Engineer: An aspartate on a helix, beside a beta strand, marks this site on an Immunity protein 40 domain-containing protein from Bacillota. The binder is a nanobody, and both chains are numbered sequentially.

The target is: MQDYIVLLGRAGLEYHDKKGIKYFVDSELCMGDEYDEYDYAIYVDSIKRMDSDRNLNNNEKIKIAEKVLFLCKKDGMKPQLFYDK

The starting binder is: DVQLVESGGGLVQPGGSLRLSCAASGFTFSSSGMGWFRQAPGKEREFIGAISASGRILFYAVSEWGRFTISRDNSKNTLYLQMNSLRPEDTAVYYCAAHRLLPRFTGLEADYWGQGTLVTVSS

Folding the sequences together gives this model.
Amino acid sequence: MQDYIVLLGRAGLEYHDKKGIKYFVDSELCMGDEYDEYDYAIYVDSIKRMDSDRNLNNNEKIKIAEKVLFLCKKDGMKPQLFYDK
Amino acid sequence: DVQLVESGGGLVQPGGSLRLSCAASGFTFSSSGMGWFRQAPGKEREFIGAISASGRILFYAVSEWGRFTISRDNSKNTLYLQMNSLRPEDTAVYYCAAHRLLPRFTGLEADYWGQGTLVTVSS
């Protein structure tokens, strides 16, 4: 079972892992001239598991962010991770 | 020559399901993002959703989330749209389209378009 991403509109995405667990990732399509270096912003601190109230620790968030980053790059997007609150 | 040929349209009752196909040729299908659009009579063309070249990034218009599923089979150069819980307001001509990058596929612009297949949902 492959992991994948679902984008809903221009902001926010769901990351679906290989076990079918869903994670919300705040994110944003970046359009216009000021975003020449990247076209998609991923907000790492926002990452949460959608079927649980438990907060993820930083290592868990980074792991999910790296999987999202990899999938975006594989398909030709220019994602960038942001670690701010 | 690039060709996108939709099929699978027809008449279906409300609440029914329909699977549309888009056969692609004349370009490297596995390197292209693909999308579905529709145009109802008297309305502007509407974005339904898109899928990345690998099939691992899906993008849906918020209003269509949950009822419609986009998939692709790169070994068959074919794009699919599974439509469930159909309603009379889903009546439209459905078009597939090709574009190289997902973020740019959120508007009405695409590099290549199909001729369309008519879906009629009649009570």

Analyst: That aspartate is target Asp75, and the binder's CDR2 loop meets both it and the strand. Every structure and outcome here is computed, and none is measured.

Engineer: The first trial combines L58T and L101I. Binder Leu58 touches target Tyr4 and Val6 and pairs backbones with Ile5 and Leu7; Leu101, in CDR3, has no steady partner. Do these swaps raise binding?

Analyst: They don't; they lower predicted binding. No reliable pose emerges, though threonine may cover the strand less well than leucine. The starting design remains the reference, our best so far.

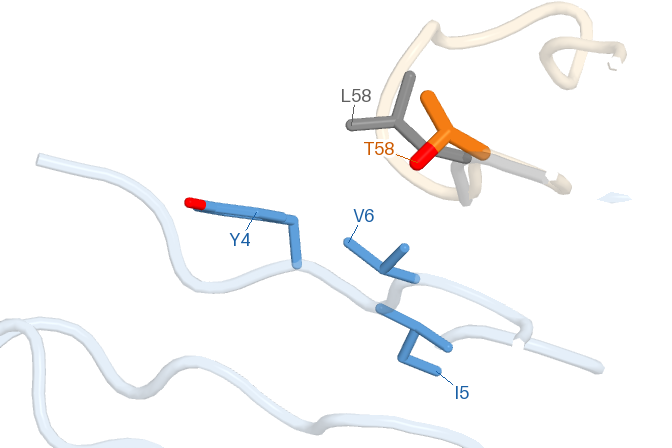
L58T beside target Tyr4, Ile5 and Val6, with the old side chain gray, the new one orange and target residues blue. Here and below, any dashes link polar atoms that lie close in one sampled model; the text follows the consensus of the predictions, so the two can differ.

Engineer: How do R56G and P103L change binding? Binder Arg56 touches target Gln2 and Leu71, forms a salt bridge with Asp3 and pairs backbones with Ile5. In CDR3, Pro103 meets target Leu29 and Met77.

Analyst: They boost predicted binding, and both enter the reference. Gly56 keeps only the backbone bond to Ile5, while Leu103 adds target Met31 and Asp39. The binder's framework Tyr60 also gains a backbone bond to target Gly9. Leucine's reach may help, but either swap could be responsible.

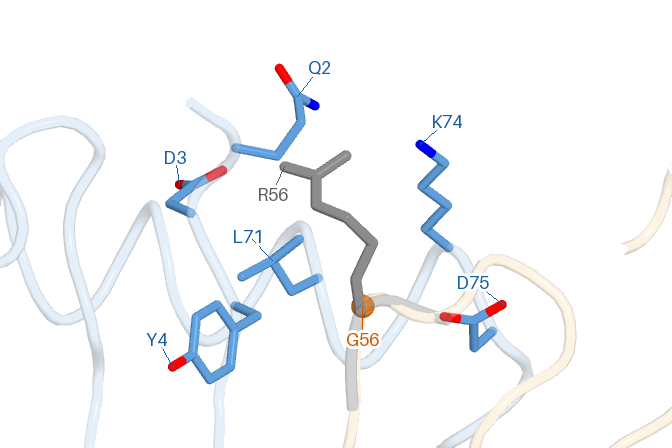
R56G with target Gln2, Asp3 and Leu71.

Engineer: Take S54Y with R104F. Binder Ser54 hydrogen-bonds to target Asp75, and binder Arg104 grazes target Met31. Is it true that this variant and the reference bind about equally?

Analyst: False; it is predicted to bind worse. Tyr54 rests against target Lys74 and Asp75 but loses the side-chain hydrogen bond, and Phe104 finds no lasting contact. The aspartate may prefer a compact neighbor.

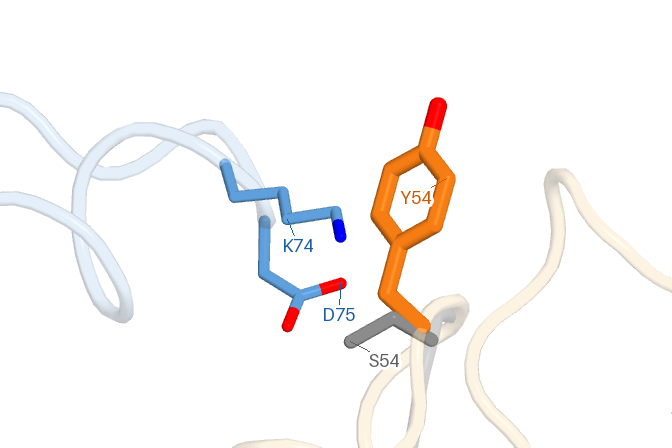
S54Y with target Lys74 and Asp75.

Engineer: Now S54Y comes with L58I, replacing the leucine that covers target Tyr4 and Val6. Does this undermine what the reference does well?

Analyst: Yes, severely, in the prediction. Tyr54 again lacks serine's side-chain bond to target Asp75. Ile58 keeps the backbone pairing but loses Val6, perhaps because it branches closer to the backbone.

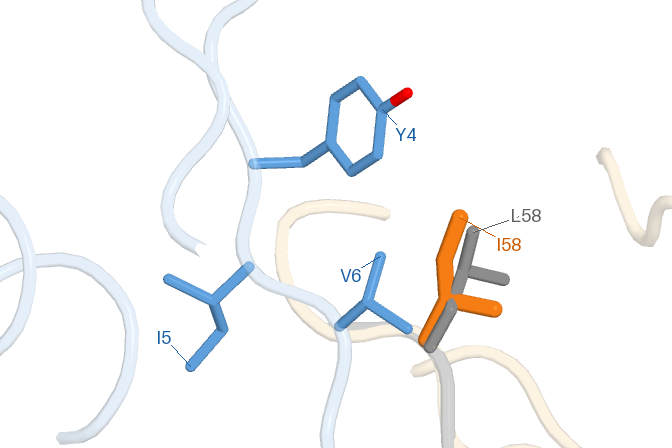
L58I with target Tyr4, Ile5 and Val6.

Engineer: S54N alone changes that same serine bonded to target Asp75. Does it raise binding?

Analyst: It doesn't; predicted binding falls steeply. Asn54 retains both backbone and side-chain bonding to Asp75, so the contacts don't explain the loss. Serine's small size may matter.

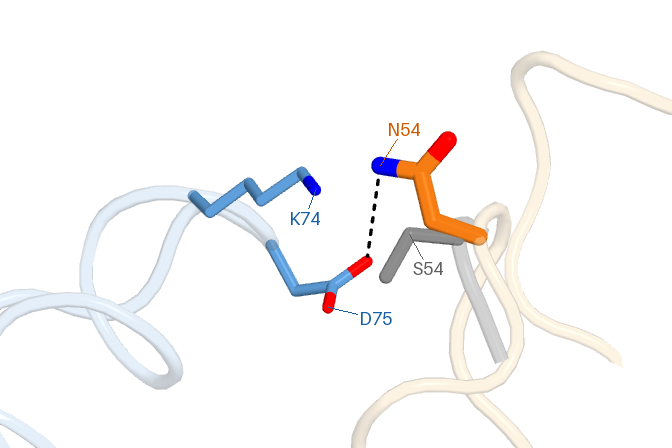
S54N with target Lys74 and Asp75.

Engineer: What do F59L and L101V do? In CDR2, Phe59 lies against target Leu7 and Gly9, while binder Leu101 now brushes target Gly76.

Analyst: They erode modelled binding. Leu59 keeps Leu7 but loses Gly9, and Val101 has no steady partner. A flat ring probably spans this surface better.

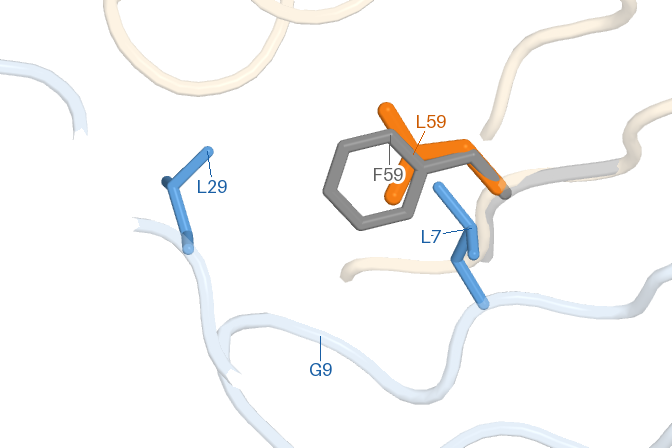
F59L with target Leu7, Gly9 and Leu29.

Engineer: L58R alone replaces the leucine over target Tyr4 and Val6. True or false: binding stays about equal?

Analyst: False; the variant is predicted to bind far worse. Arg58 keeps the backbone pairing but loses Val6, and binder Leu103 loses target Asp39 and Met77. A charged side chain likely suits this nonpolar patch poorly.

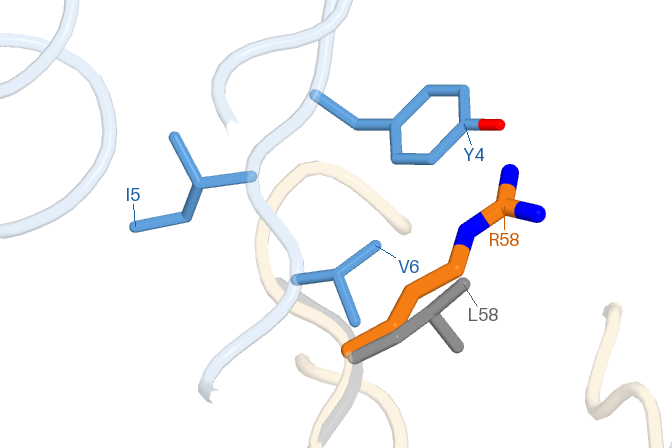
L58R with target Tyr4, Ile5 and Val6.

Engineer: S52K and I57K both sit in CDR2. Ser52 hydrogen-bonds to target Asp75, and Ile57 touches target Ile5 and Leu7. Do the swaps undermine the reference?

Analyst: Yes, expected binding drops sharply, and no dependable pose remains. Lysine could complement Asp75 in charge, but may be too long at 52 or too polar at 57.

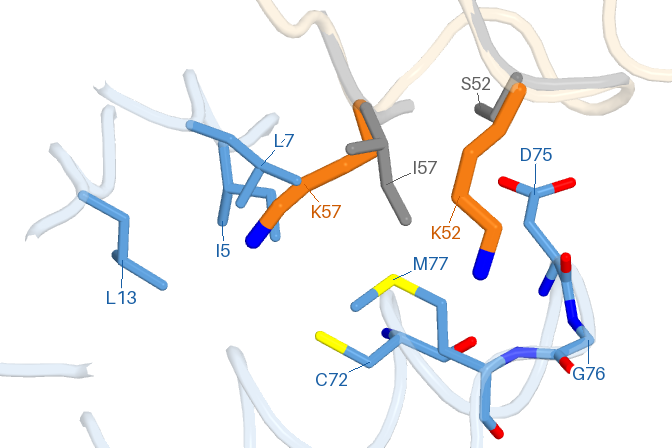
I57K and S52K laid onto the earlier design's pose, with target Ile5, Leu7 and Asp75.

Engineer: G56N gives a side chain to the binder glycine whose only contact is a backbone bond with target Ile5. Does it raise binding?

Analyst: It does in the prediction, and this becomes the reference. Asn56 keeps that bond, hydrogen-bonds to target Gln2 and the Asp3 backbone, and touches Leu71. As the only swap, it earns the credit, probably through those added contacts.

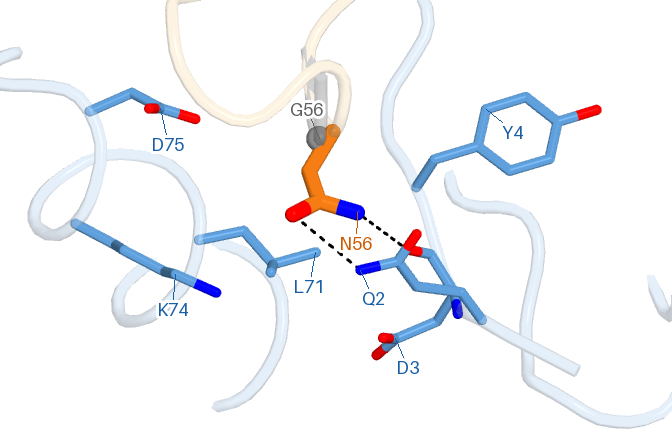
G56N with target Gln2, Asp3 and Leu71.

Engineer: S52D and L58F replace the serine at target Asp75 and the leucine at target Tyr4 and Val6. How does binding change?

Analyst: Predicted binding erodes badly, and the binder's placement is uncertain. Two neighboring aspartates would plausibly repel, and phenylalanine may crowd the strand.

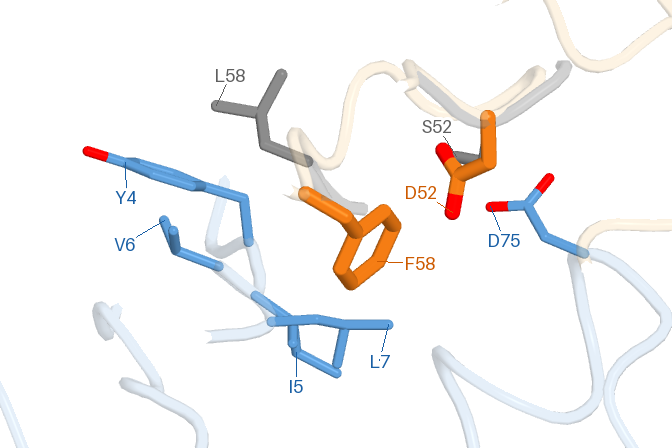
L58F and S52D laid onto the earlier design's pose, with target Tyr4, Val6 and Asp75.

Engineer: Consider L103W and T106Y in CDR3. Leu103 now touches target Leu29, Met31, Asp39, Tyr40 and Met77; Thr106 touches only Leu29. Would this bind about as well as the reference?

Analyst: No, it is expected to bind worse. Trp103 loses Met31 and Tyr40, Tyr106 trades Leu29 for target Gly9 and Arg10, and binder Tyr60 loses its backbone bonds. Tryptophan's bulk may be disturbing the fit.

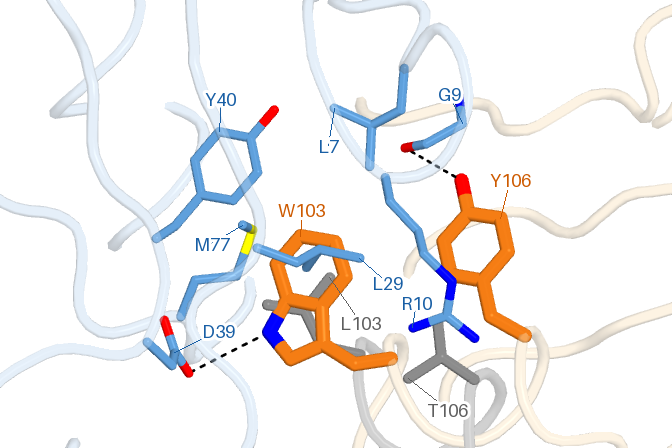
L103W and T106Y with target Gly9, Arg10, Leu29, Asp39 and Met77.

Engineer: S52R and L58M again change the binder's partners for target Asp75 and for Tyr4 and Val6. Do they undermine the reference?

Analyst: Yes, predicted binding is much weaker, with no trustworthy pose to inspect. Arginine may not fit where serine does, though methionine's share is unknown.

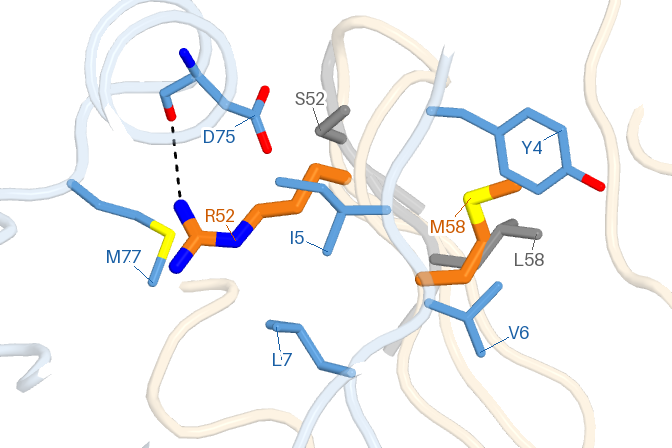
L58M and S52R with target Tyr4, Val6 and Asp75.

Engineer: Do I57Y and L103R raise binding? Binder Ile57 currently meets target Ile5, Leu7 and Cys72, and binder Leu103 occupies the patch around target Leu29 and Met77.

Analyst: They don't; computed binding falls a long way, and the new contacts are uncertain. A larger ring at 57 or a charge at 103 could disrupt these largely nonpolar fits.

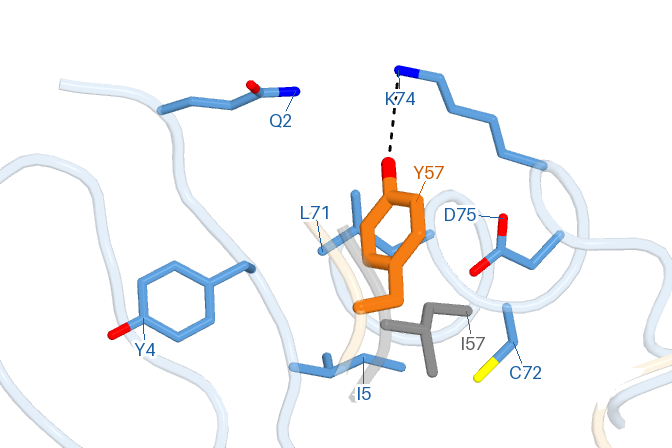
I57Y with target Ile5, Cys72 and Asp75.

Engineer: L58N and L103A replace one leucine on target Tyr4 and Val6 and another on the target's Leu29 patch. What happens to binding?

Analyst: It erodes heavily in the prediction, leaving no settled pose. Polar asparagine and short alanine would both be likely to bury less nonpolar surface.

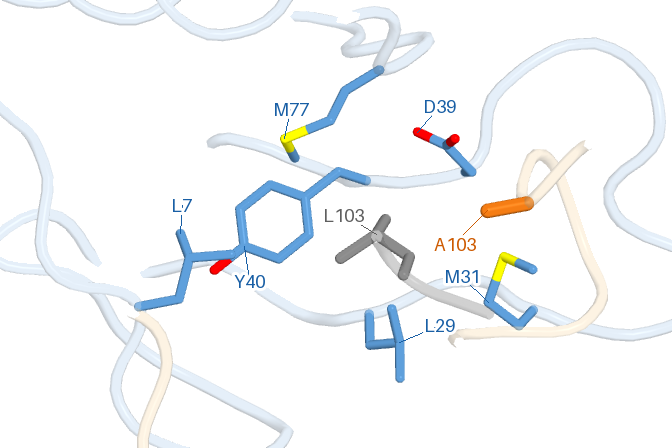
L103A laid onto the earlier design's pose, with target Leu29, Tyr40 and Met77.

Engineer: F59Y adds a hydroxyl to the ring on target Leu7 and Gly9, and L103P restores proline at the target's Leu29 patch. Binding is about equal: true or false?

Analyst: False; predicted binding is far worse. Tyr59 keeps its contacts, but Pro103 has no steady hold, although binder Arg104 gains a salt bridge to target Asp39. Losing leucine's packing seems the likelier cause.

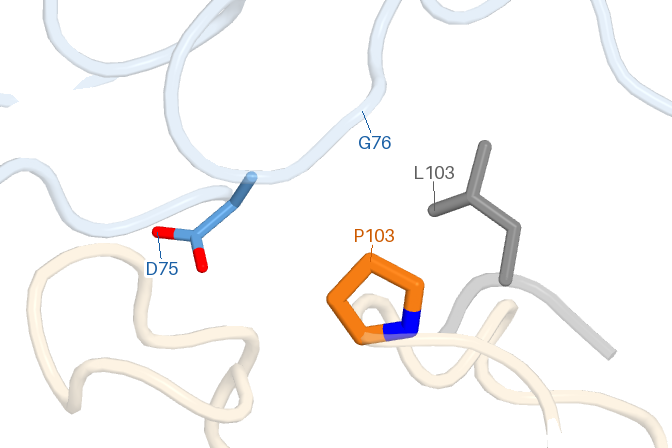
L103P, with the old binder laid onto the new pose, near target Asp75 and Gly76.

Engineer: S52N changes the serine at target Asp75, and N56F the asparagine at target Gln2, Asp3 and Leu71. Does the pair undermine the reference?

Analyst: Yes, by a wide predicted margin, and the pose is unresolved. Every replacement of binder Ser52 so far is larger, so space may be tight, but each comes with another swap.

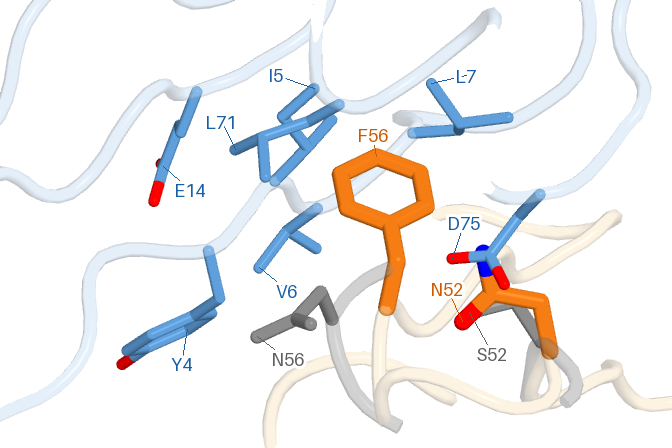
N56F and S52N laid onto the earlier design's pose, with target Ile5, Leu71 and Asp75.

Engineer: I57R and L58D change the binder residues covering the target strand from Tyr4 to Leu7. Do they raise binding?

Analyst: They don't; they greatly lower modelled binding, and the binder cannot be placed reliably. Burying charges against nonpolar side chains is probably costly.

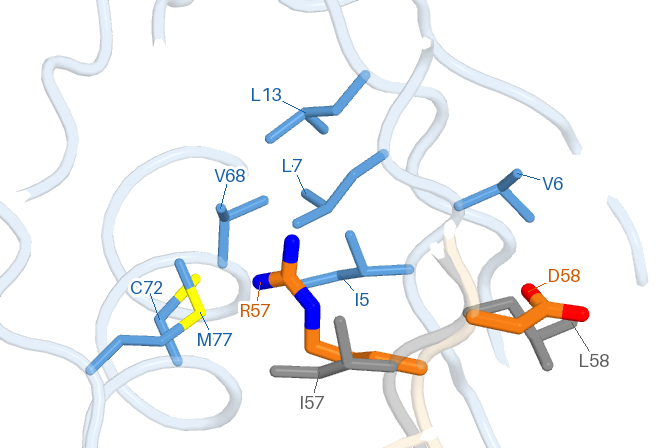
I57R and L58D laid onto the earlier design's pose, with target Ile5, Val6 and Leu7.

Engineer: How do N56W and T106Y change binding? Binder Asn56 hydrogen-bonds to target Gln2, Asp3 and Ile5 and touches Leu71, while binder Thr106 meets target Leu29.

Analyst: They boost predicted binding, and both join the reference. Trp56 leans on Gln2 and keeps the Ile5 backbone bond, giving up the rest. Tyr106 spreads across target Gly9, Arg10, Leu29 and Met31. That coverage may help, but T106Y also appears in the weaker L103W variant, so neither swap gets sole credit.

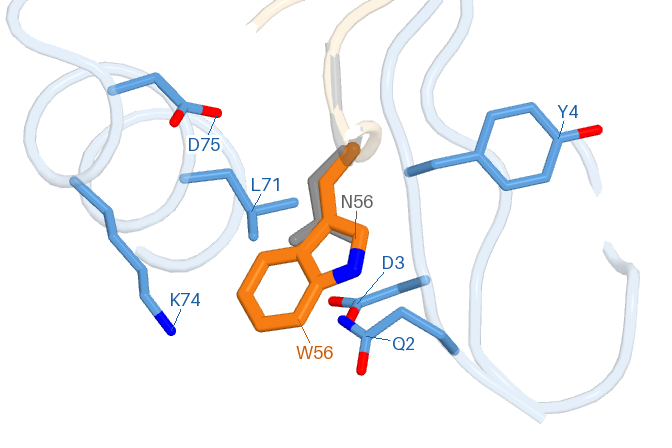
N56W with target Gln2, Asp3 and Leu71.

Engineer: W56Y and L103M replace the tryptophan on target Gln2 and the leucine on target Leu29, Asp39, Tyr40 and Met77. Is it true that binding stays about equal?

Analyst: False; it is predicted to be far worse. Tyr56 adds target Leu71, and Met103 exchanges target Asp39 for Leu7. These modest shifts don't account for so large a drop.

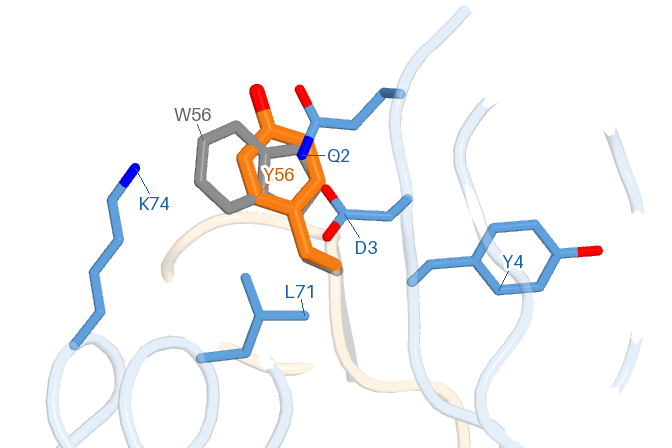
W56Y with target Gln2 and Leu71.

Engineer: Which design ranks highest overall?

Analyst: The one carrying R56W, P103L and T106Y relative to the start. It is predicted to bind far better, with a confidently modelled interface.

Its sequence is: DVQLVESGGGLVQPGGSLRLSCAASGFTFSSSGMGWFRQAPGKEREFIGAISASGWILFYAVSEWGRFTISRDNSKNTLYLQMNSLRPEDTAVYYCAAHRLLLRFYGLEADYWGQGTLVTVSS

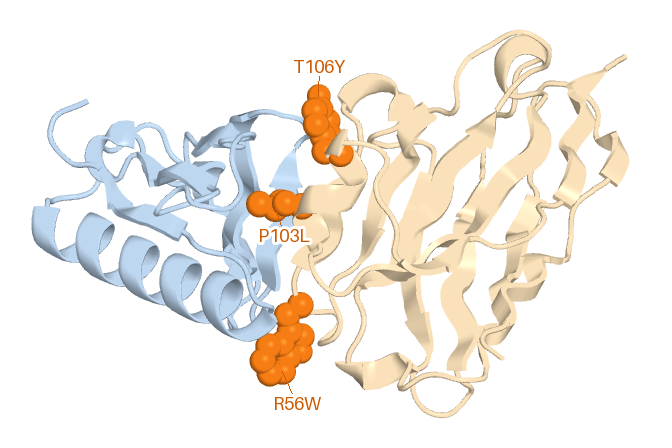
The whole final complex, target pale blue and binder pale orange, with side chains that differ from the start as orange spheres.

Engineer: What does this target want from a binder?

Analyst: The predictions favor backbone pairing from binder positions 56, 58 and 60 to target Ile5, Leu7 and Gly9, covered by the binder's nonpolar Ile57, Leu58 and Phe59. At target Asp75, they favor small hydrogen-bonding serines at binder 52 and 54. Position 56 allows more variety: asparagine beats glycine, and tryptophan does better still when paired with Tyr106. In CDR3, they favor Leu103 on the target's Leu29 and Met77 patch, with that tyrosine's ring alongside.

The clearest things to avoid are asparagine at 54 and arginine at 58, each of which sharply lowers predicted binding alone. Paired swaps also argue, less directly, against larger residues at 52, charges at 57, and replacing either Leu58 or Leu103, even with another nonpolar side chain.